Q: The target is a fungal cyclin-dependent kinases regulatory subunit: MSNSDQRAEDIAAHREEIYYSSRYSDDENEYRHVTLPKQIARWVPEGRLMSEEEWRDLGVQQSAGWEHYMIHAPEPHILLFRREKDYQLKYPNGKPKQSTSSTTTATKAGAVGGLAG

The starting antibody Fv, with VH and VL each numbered sequentially, is: VH: QVQLVQSGAEVKKPGASVKVSCKASGYIFIYYIMHWVRQAPGQGLEWMGRIYANNGWTKYAPRLQDRVTMTRDTSTSTVYMELSSLRSEDTAVYYCAREDDSVIMDYWGQGTTVTVSS VL: DVVMTQSPLSLPVTLGQPASISCKSSQSLVYVDREIDLHWFQQRPGQSPRRLIYKVSNRDSGVPDRFSGSGSGTDFTLKISRVEAEDVGVYYCMQSQHFPPTFGQGTRLEIK

Backbone model:
Amino acid sequence: MSNSDQRAEDIAAHREEIYYSSRYSDDENEYRHVTLPKQIARWVPEGRLMSEEEWRDLGVQQSAGWEHYMIHAPEPHILLFRREKDYQLKYPNGKPKQSTSSTTTATKAGAVGGLAG
Amino acid sequence: QVQLVQSGAEVKKPGASVKVSCKASGYIFIYYIMHWVRQAPGQGLEWMGRIYANNGWTKYAPRLQDRVTMTRDTSTSTVYMELSSLRSEDTAVYYCAREDDSVIMDYWGQGTTVTVSS
Amino acid sequence: DVVMTQSPLSLPVTLGQPASISCKSSQSLVYVDREIDLHWFQQRPGQSPRRLIYKVSNRDSGVPDRFSGSGSGTDFTLKISRVEAEDVGVYYCMQSQHFPPTFGQGTRLEIK
């Protein structure tokens, strides 16, 4: 069985064993932690933080805005998440994506014409 | 704010199927789990199953596993519960209820009455 | 399945007096390093259920502080320190620690 096949099988078999804590907060942020069963935890990248796509691909299901922000080295199977305090009150439909266009618009001769209608 | 609006009442004969809809608004649909719970007349609550909105993955109560199907349509932010081979004991109010970050059933739909009569 | 047993099933209470509802599970809901997934719901006459308390003791937003939850292991309690007319309805405990999630039979609170 390939590593990708074993990974998918481990996740499918054990994703219901993932434990999700309640939210807790300080003045600026809210936090939670997610504890992975050993069979999923073996697939966590060693020594680096995961992107949203990466931890969702491991079977972690949670609302928008959570950031894997710290690795707890003694217990790396416990994923630590952070987001802005009162996030769901402030952004019930998620935070708007930041514009990629420059805020300084000097002289433009751009060919920006056809907006999708 | 968060709203779950269910389809209207249904009257069915034994052996038929029923499909109840639950349209969600006020939040990012694909990041949440939707549960279905029913309540027979004068009785308590019975969990039927759940569906992940993002990928359609489901888990059903063992007693209903052979007869219940849950689906969703992400383009309309709607979940569906279909119960087949209806019996008189399936007469109940059917509720959808959202799960937020492992905090089960924080918002509930208004309920859909399904009556199964011969 | 985990059986959730509520008592009493009918609870007539004088306005302004305290009320207490017991919920017992057939299996322990305690796991090491985990919160206990025991929750309380209120269903007023003619309405959908409303979550009151989640994970034993956490009140939902908008739930009056006269409601409190406590317990561990197999024994859990919902308390109302002073019953008001709006509290009439059926109260359910529910566990989601063990699959499948299961509800208690309900406790009907009435003003006598």
């Amino acid at each position: 069985m390939s590593n990708s096949d074993q990974r998918a099988e481990d996740i499918a078999a054990h994703r219901e064993e993932i434990y999700y804590s309640s939210r807790y907060s300080d003045d600026e942020n809210e936090y939670r932690h997610v504890t992975l069963p050993k069979q999923i935890a073996r697939w966590v990248p060693e020594g680096r933080l995961m992107s949203e796509e990466e931890w969702r691909d491991l079977g972690v299901q949670q609302s928008a805005g959570w950031e894997h922000y710290m690795i707890h080295a003694p217990e790396p199977h416990i994923l630590l998440f952070r987001r802005e305090k009162d996030y769901q009150l402030k952004y019930p439909n998620g935070k708007p994506k930041q514009s990629t266009s420059s805020t300084t618009t000097a002289t433009k001769a751009g060919a920006v014409g056809g907006l999708a209608g | 704010q968060v709203q779950l609006v269910q389809s209207g009442a249904e009257v069915k004969k034994p052996g038929a199927s029923v499909k109840v809809s639950c349209k969600a608004s006020g939040y990012i649909f694909i990041y949440y789990i939707m549960h279905w719970v029913r309540q027979a007349p004068g009785q308590g609550l019975e969990w039927m199953g759940r569906i992940y909105a993002n990928n359609g993955w489901t888990k059903y109560a063992p007693r209903l596993q052979d007869r219940v199907t849950m689906t969703r349509d992400t383009s309309t932010s709607t979940v569906y519960m279909e119960l087949s081979s209806l019996r008189s004991e399936d007469t109940a109010v059917y509720y959808c209820a959202r799960e937020d970050d492992s905090v089960i059933m924080d918002y509930w739909g208004q309920g859909t009455t399904v009556t199964v009569s011969s | 399945d985990v059986v959730m047993t509520q008592s009493p099933l009918s609870l007539p209470v004088t306005l302004g007096q305290p009320a207490s509802i017991s919920c017992k599970s057939s299996q322990s809901l305690v796991y090491v390093d985990r919160e206990i997934d025991l929750h309380w719901f209120q269903q007023r006459p003619g309405q959908s259920p409303r979550r009151l308390i989640y994970k034993v003791s956490n009140r939902d937003s908008g739930v009056p502080d006269r409601f409190s939850g406590s317990g561990s292991g197999t024994d859990f309690t919902l308390k109302i320190s002073r019953v008001e007319a709006e509290d009439v309805g059926v109260y359910y405990c529910m566990q989601s620690q063990h699959f499948p999630p299961t509800f208690g039979q309900g406790t009907r609170l009435e003003i006598k």

A: All structures and outcomes here are computed, not measured by experiment.

Q: If a variant with VH D100V and VL R34F were built, would it be expected to bind better than the starting baseline?

A: Probably not; it is predicted to fall short. In CDR-H3, VH D100 forms a salt bridge with target R23 and a hydrogen bond to Q88, whereas valine just rests against target S63. In CDR-L1, VL F34 keeps the arginine's contact with target Y19 and adds T35. The VH D101 bridge to target R23 and the VH S102 hydrogen bond to target R32 also disappear. Lost charge pairing is a plausible cause, though the two replacements cannot be separated.

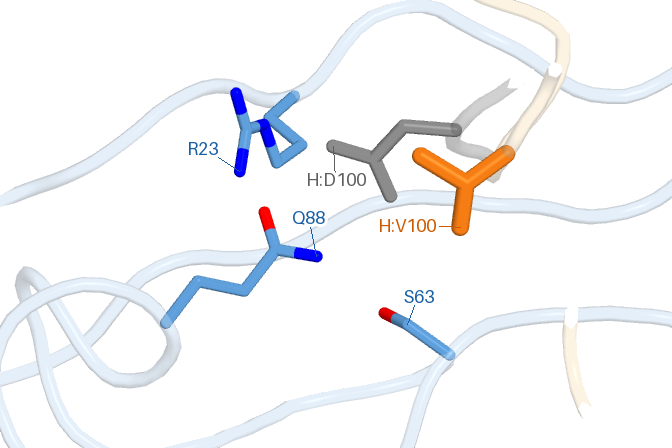
VH D100V, with the old side chain gray, the new one orange, and target R23, S63 and Q88 blue. The close-ups each come from a single predicted structure, whose polar contacts are dashed; the description keeps to bonds found in a majority of the models.

Q: Is the VH Y52H variant a stronger or weaker binder than the baseline?

A: Neither; it is predicted to be about on par. This CDR-H2 tyrosine lies against target Q61. Histidine keeps that contact and adds a hydrogen bond to it, with no clear benefit, so tyrosine stays.

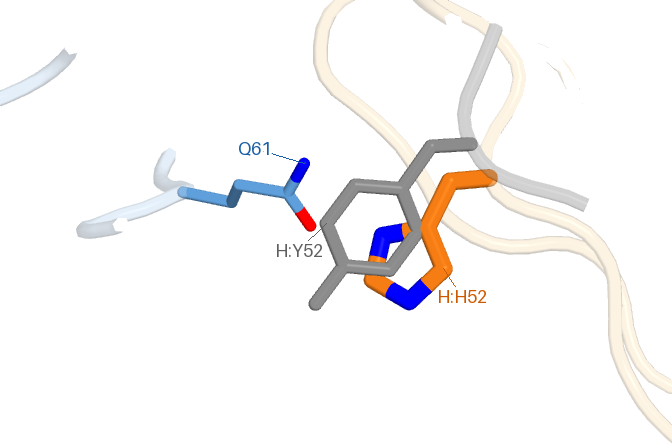
VH Y52H beside target Q61.

Q: Should VH Y31S be avoided?

A: Not necessarily; it is modelled as neutral. The CDR-H1 tyrosine touches target R56, S63 and A64, while the smaller serine reaches only S63 and A64. VH N54 also loses its hydrogen bond to target Q61. Both lost contacts seem dispensable, and the baseline stands.

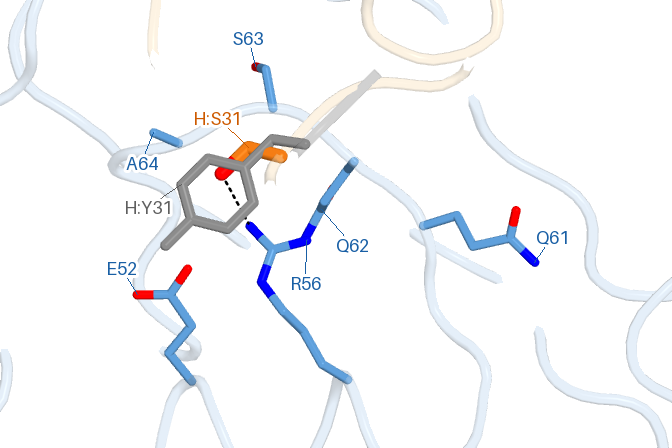
VH Y31S with target residues including R56, Q61, S63 and A64.

Q: Is VH G26Y a gain, a loss or neutral for binding?

A: Neutral, by prediction. This CDR-H1 glycine only grazes target P92 and N93. With tyrosine the binder shifts on the target, but the ring finds no lasting partner and is not kept.

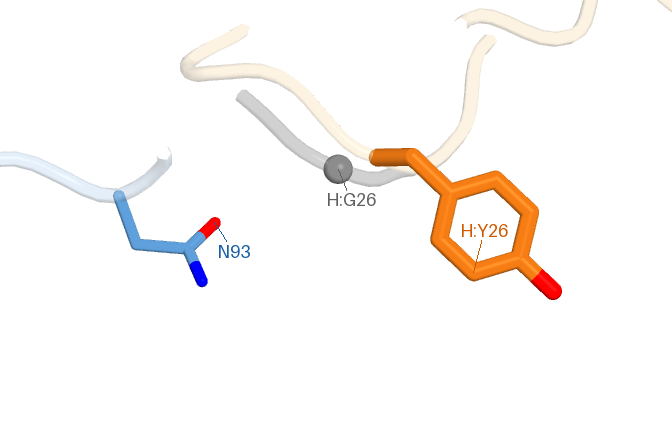
VH G26Y and target N93.

Q: Would a variant with VH W57Y and VH D101L beat the baseline?

A: Probably not; it is predicted to fall far short. VH W57, in CDR-H2, lies against target R15 and E16. VH D101, in CDR-H3, forms salt bridges with target R23, R32 and R83 and hydrogen bonds with S63 and W66, and its backbone also bonds to R32. The variant cannot be placed reliably on the target, so its contacts are unknown. Putting a hydrophobic leucine among arginines is a likely problem, but the smaller ring at VH 57 may contribute. Neither replacement is kept.

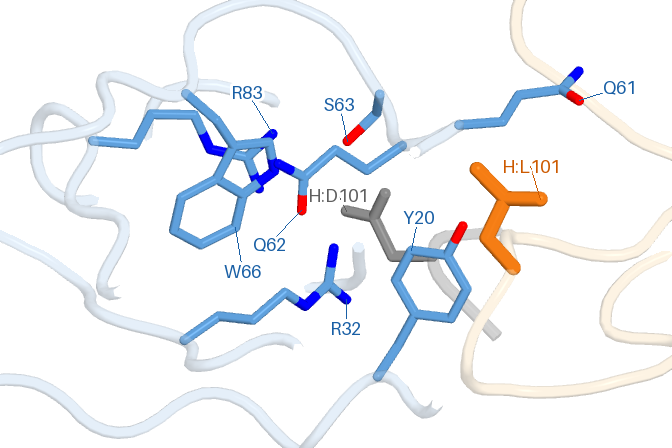
VH D101L with target residues including R32, S63, W66 and R83.

Q: Does VL Y54H make a stronger or weaker binder?

A: Neither; computed binding is about the same. This framework tyrosine only brushes target S22, and histidine makes no persistent contact. The hydrogen bond from VH S102 to target R32 drops out at no evident cost. The baseline is unchanged.

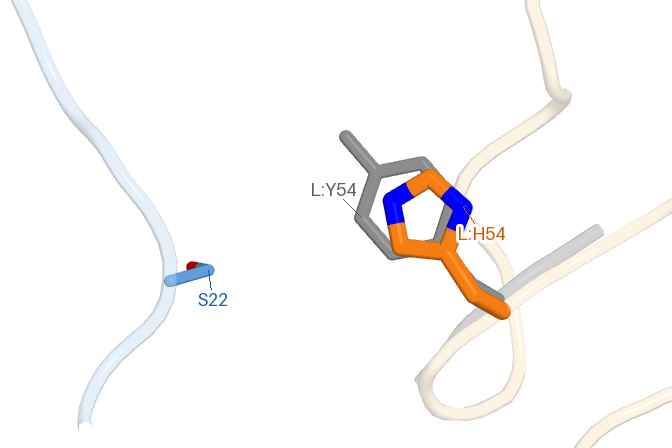
VL Y54H and target S22.

Q: Is VH G26V a replacement to avoid?

A: Not necessarily; it is predicted to be neutral and is not adopted. Valine skims target P92 and N93 just as glycine does. Together with the tyrosine result, this suggests a peripheral position where side-chain size matters little.

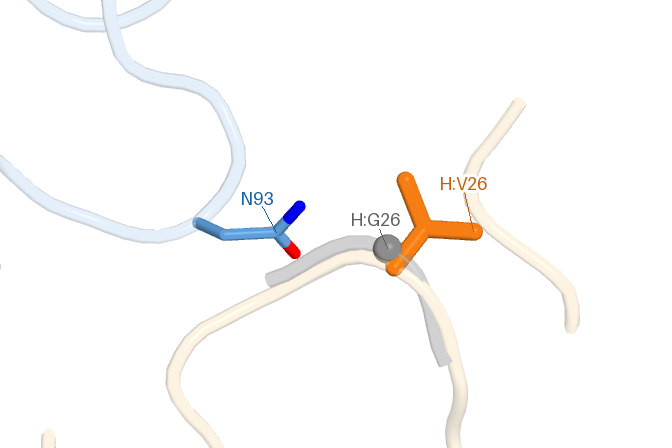
VH G26V and target N93.

Q: How would you label VL E35P: gain, loss or neutral?

A: A large predicted loss, so glutamate stays. In CDR-L1, its side chain hydrogen-bonds to target Y19 and to the side chain and backbone of S22, while its own backbone also bonds to Y19. The proline variant yields no trustworthy binding arrangement. Proline lacks both the carboxylate and a backbone NH, and it restricts the loop's shape, any of which could disrupt this network.

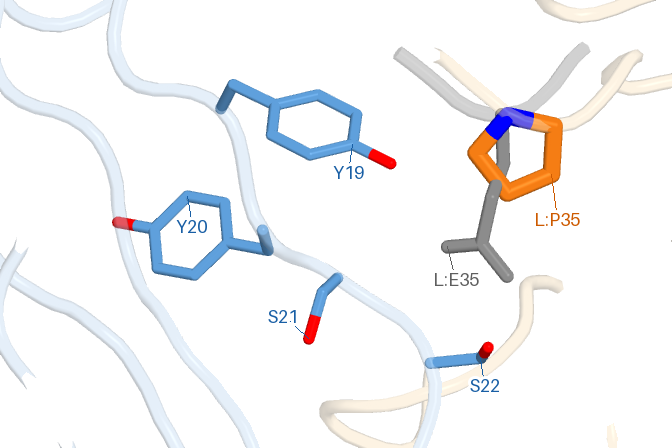
VL E35P with target Y19, Y20, S21 and S22.

Q: Assuming VH Y52T were built, would it bind better than the baseline?

A: Probably not; they are expected to be even. Threonine still sits against target Q61, although the hydrogen bonds from VH N54 to target Q61 and from VH S102 to target R32 are lost. A ring appears unnecessary here in this baseline, which remains in place.

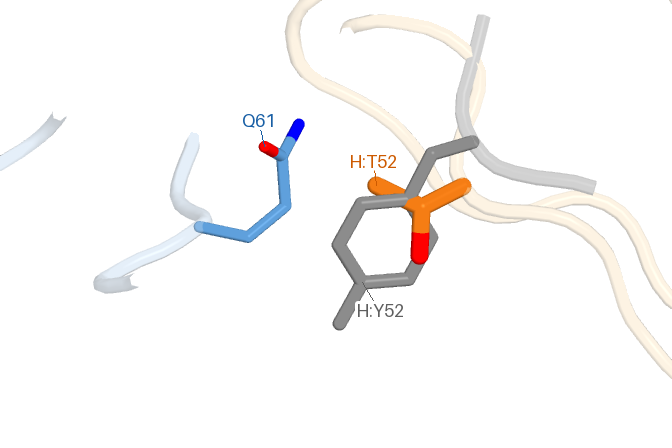
VH Y52T beside target Q61.

Q: Is the VH I28Q variant stronger or weaker?

A: Neither, in the prediction. Like the CDR-H1 isoleucine, glutamine leans on target N93, and it adds a hydrogen bond to the backbone of target G94. Meanwhile, VH S102 loses its bond to target R32. The new bond may do little more than replace one to water, and isoleucine stays.

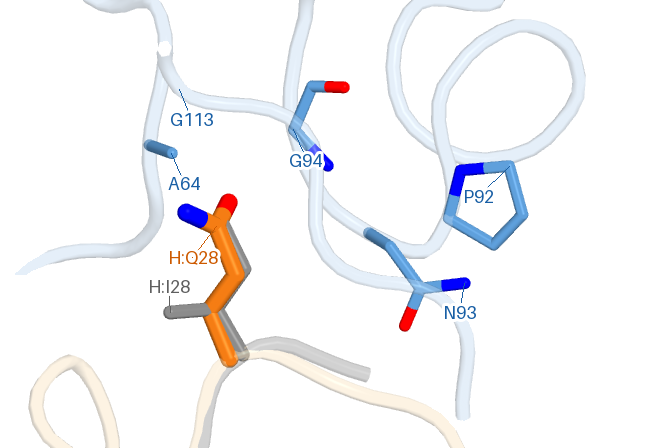
VH I28Q with target residues including P92, N93 and G94.

Q: Should VH D100L be avoided?

A: Yes, predicted binding drops. Leucine touches target Q88 but cannot reproduce the aspartate's hydrogen bond to it or the salt bridge with target R23. Neighbouring VH D101 also loses its bridge to R23 and its packing against target S63. This replacement stands alone and echoes the valine variant, suggesting that the site prefers a carboxylate to a hydrophobic group.

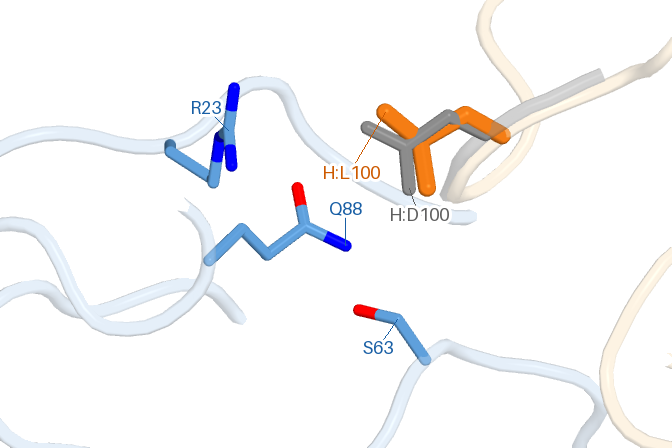
VH D100L with target R23, S63 and Q88.

Q: Does VH N55D count as a gain, a loss or neutral?

A: A large predicted gain, and it becomes the baseline. The CDR-H2 asparagine has no stable contact with the target, whereas aspartate forms a salt bridge with target R15. VH Y52 now also rests against R15, and the backbone of VH I30 hydrogen-bonds to target Q61. Since asparagine and aspartate are nearly the same size, the charge is the likely cause, perhaps helping nearby residues settle as well.

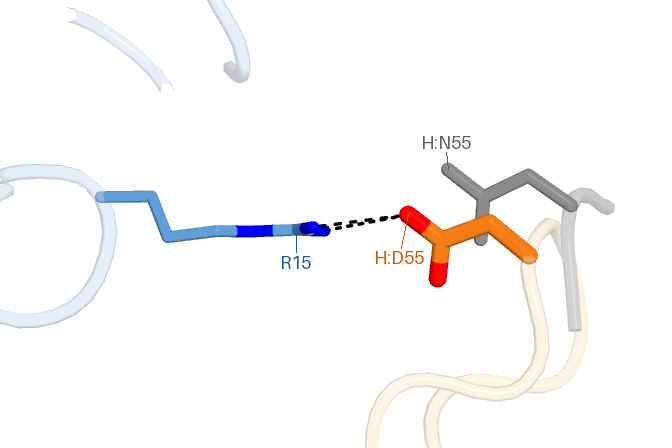
VH N55D beside target R15.

Q: Would adding VH S102G beat this new baseline?

A: Most likely, yes; predicted binding improves, and it is carried forward. The CDR-H3 serine contacts target Y20 and hydrogen-bonds to R32, while glycine scarcely reaches Y20. However, VH D101 regains a salt bridge with target R32 that is also seen in the starting design. Glycine's small size or backbone freedom may let that aspartate sit more favorably.

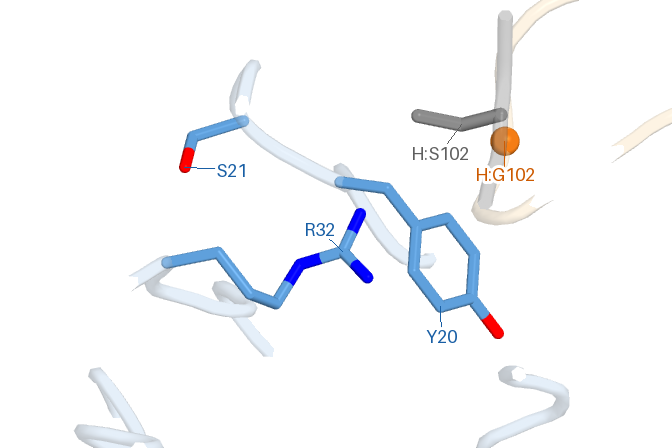
VH S102G with target Y20, S21 and R32.

Q: Is the VH N54D variant stronger or weaker than the baseline?

A: Weaker, as modelled, so it is set aside. In this baseline the CDR-H2 asparagine only lightly touches target R15 and Q61. Aspartate makes a salt bridge with R15 and a hydrogen bond to Q61, so the contacts do not explain the loss. Repulsion from the adjacent VH D55 is one possibility.

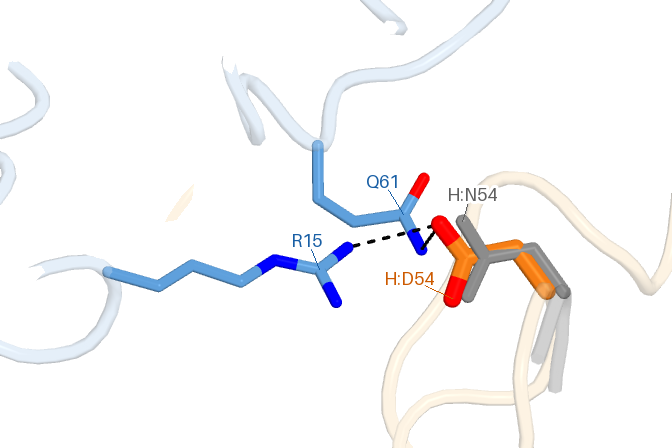
VH N54D with target R15 and Q61.

Q: Should the pairing of VH D100N and VH D101L be avoided?

A: Yes, predicted binding drops sharply. It removes the charges that pair with target R23, R32 and R83, and no dependable bound structure emerges. Both variants containing VH D101L fare very poorly, which casts suspicion on that replacement, although neither isolates it.

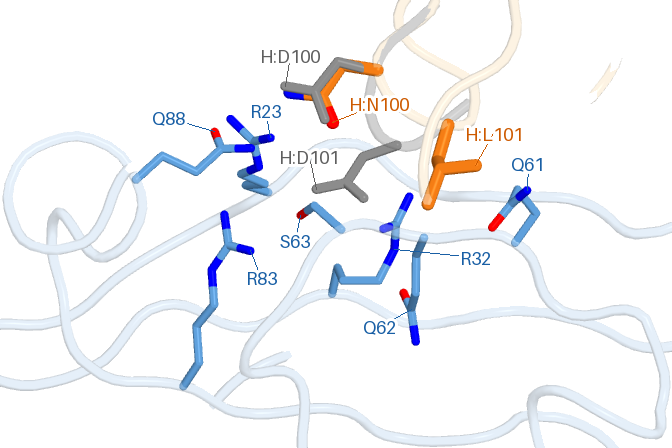
VH D100N and VH D101L, laid onto the earlier design's pose, with target residues including R23, R32, R83 and Q88.

Q: Is VH Y32H with VH I104P a gain, a loss or neutral?

A: A predicted gain, and both are kept. In CDR-H1, histidine retains the tyrosine's contact with target S63 but loses its hydrogen bond to Q88. VH K59 also loses a salt bridge with target E16. At VH 104, in CDR-H3, neither isoleucine nor proline consistently touches the target. The contacts therefore do not account for the gain. Proline might stiffen the loop in a useful shape, but neither replacement can be credited alone.

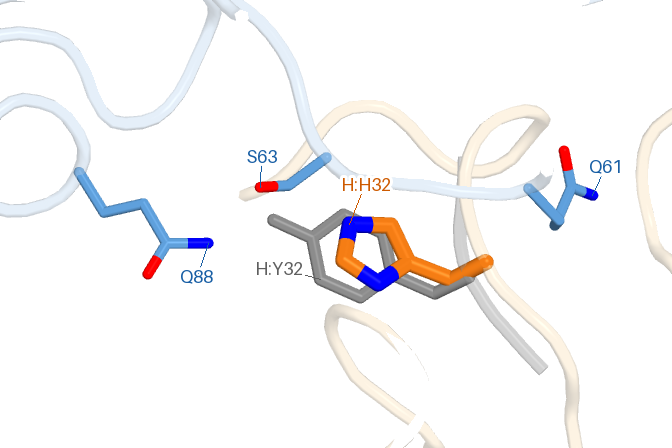
VH Y32H with target Q61, S63 and Q88.

Q: Which design ranks best overall?

A: The one carrying VH Y32H, N55D, S102G and I104P, with VL unchanged. It is predicted to bind far better than the start, and its interface is modelled with confidence.

Its sequence is: VH: QVQLVQSGAEVKKPGASVKVSCKASGYIFIYHIMHWVRQAPGQGLEWMGRIYANDGWTKYAPRLQDRVTMTRDTSTSTVYMELSSLRSEDTAVYYCAREDDGVPMDYWGQGTTVTVSS VL: DVVMTQSPLSLPVTLGQPASISCKSSQSLVYVDREIDLHWFQQRPGQSPRRLIYKVSNRDSGVPDRFSGSGSGTDFTLKISRVEAEDVGVYYCMQSQHFPPTFGQGTRLEIK

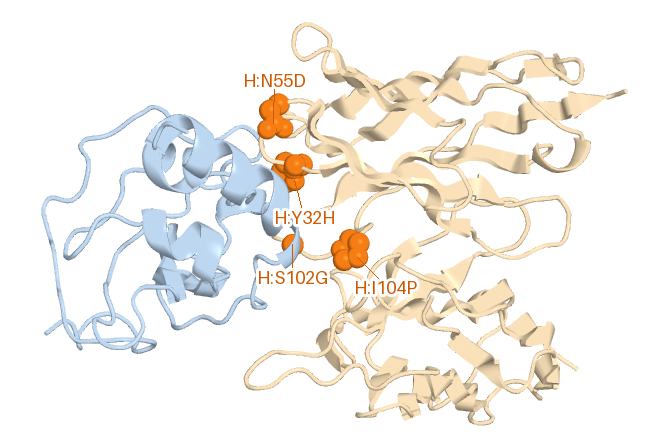
The whole final complex, with the target pale blue, the binder pale orange and the side chains that differ from the start as orange spheres.

Q: What does this target want from a binder?

A: The predictions favor well-placed acidic side chains facing its arginines: VH D100 at target R23, VH D101 among target R23, R32 and R83, and VH D55 at target R15. They also favor VL E35 as a hydrogen-bonding partner for target Y19 and S22. Around these, VH W57 covers target R15 and E16, and VH R50 pairs with E16, though their individual contributions are untested. Glycine is preferred over serine at VH 102, and VH H32 and P104 are favored as a pair.

VH 26, 28, 31 and 52 and VL 54 tolerate the replacements tried on the starting design, without predicted benefit. The predictions argue against hydrophobic replacements of the CDR-H3 aspartates at VH 100 and 101, proline at VL 35, and another aspartate at VH 54 beside VH D55. An added hydrogen bond or salt bridge does not by itself mean better predicted binding; its position matters.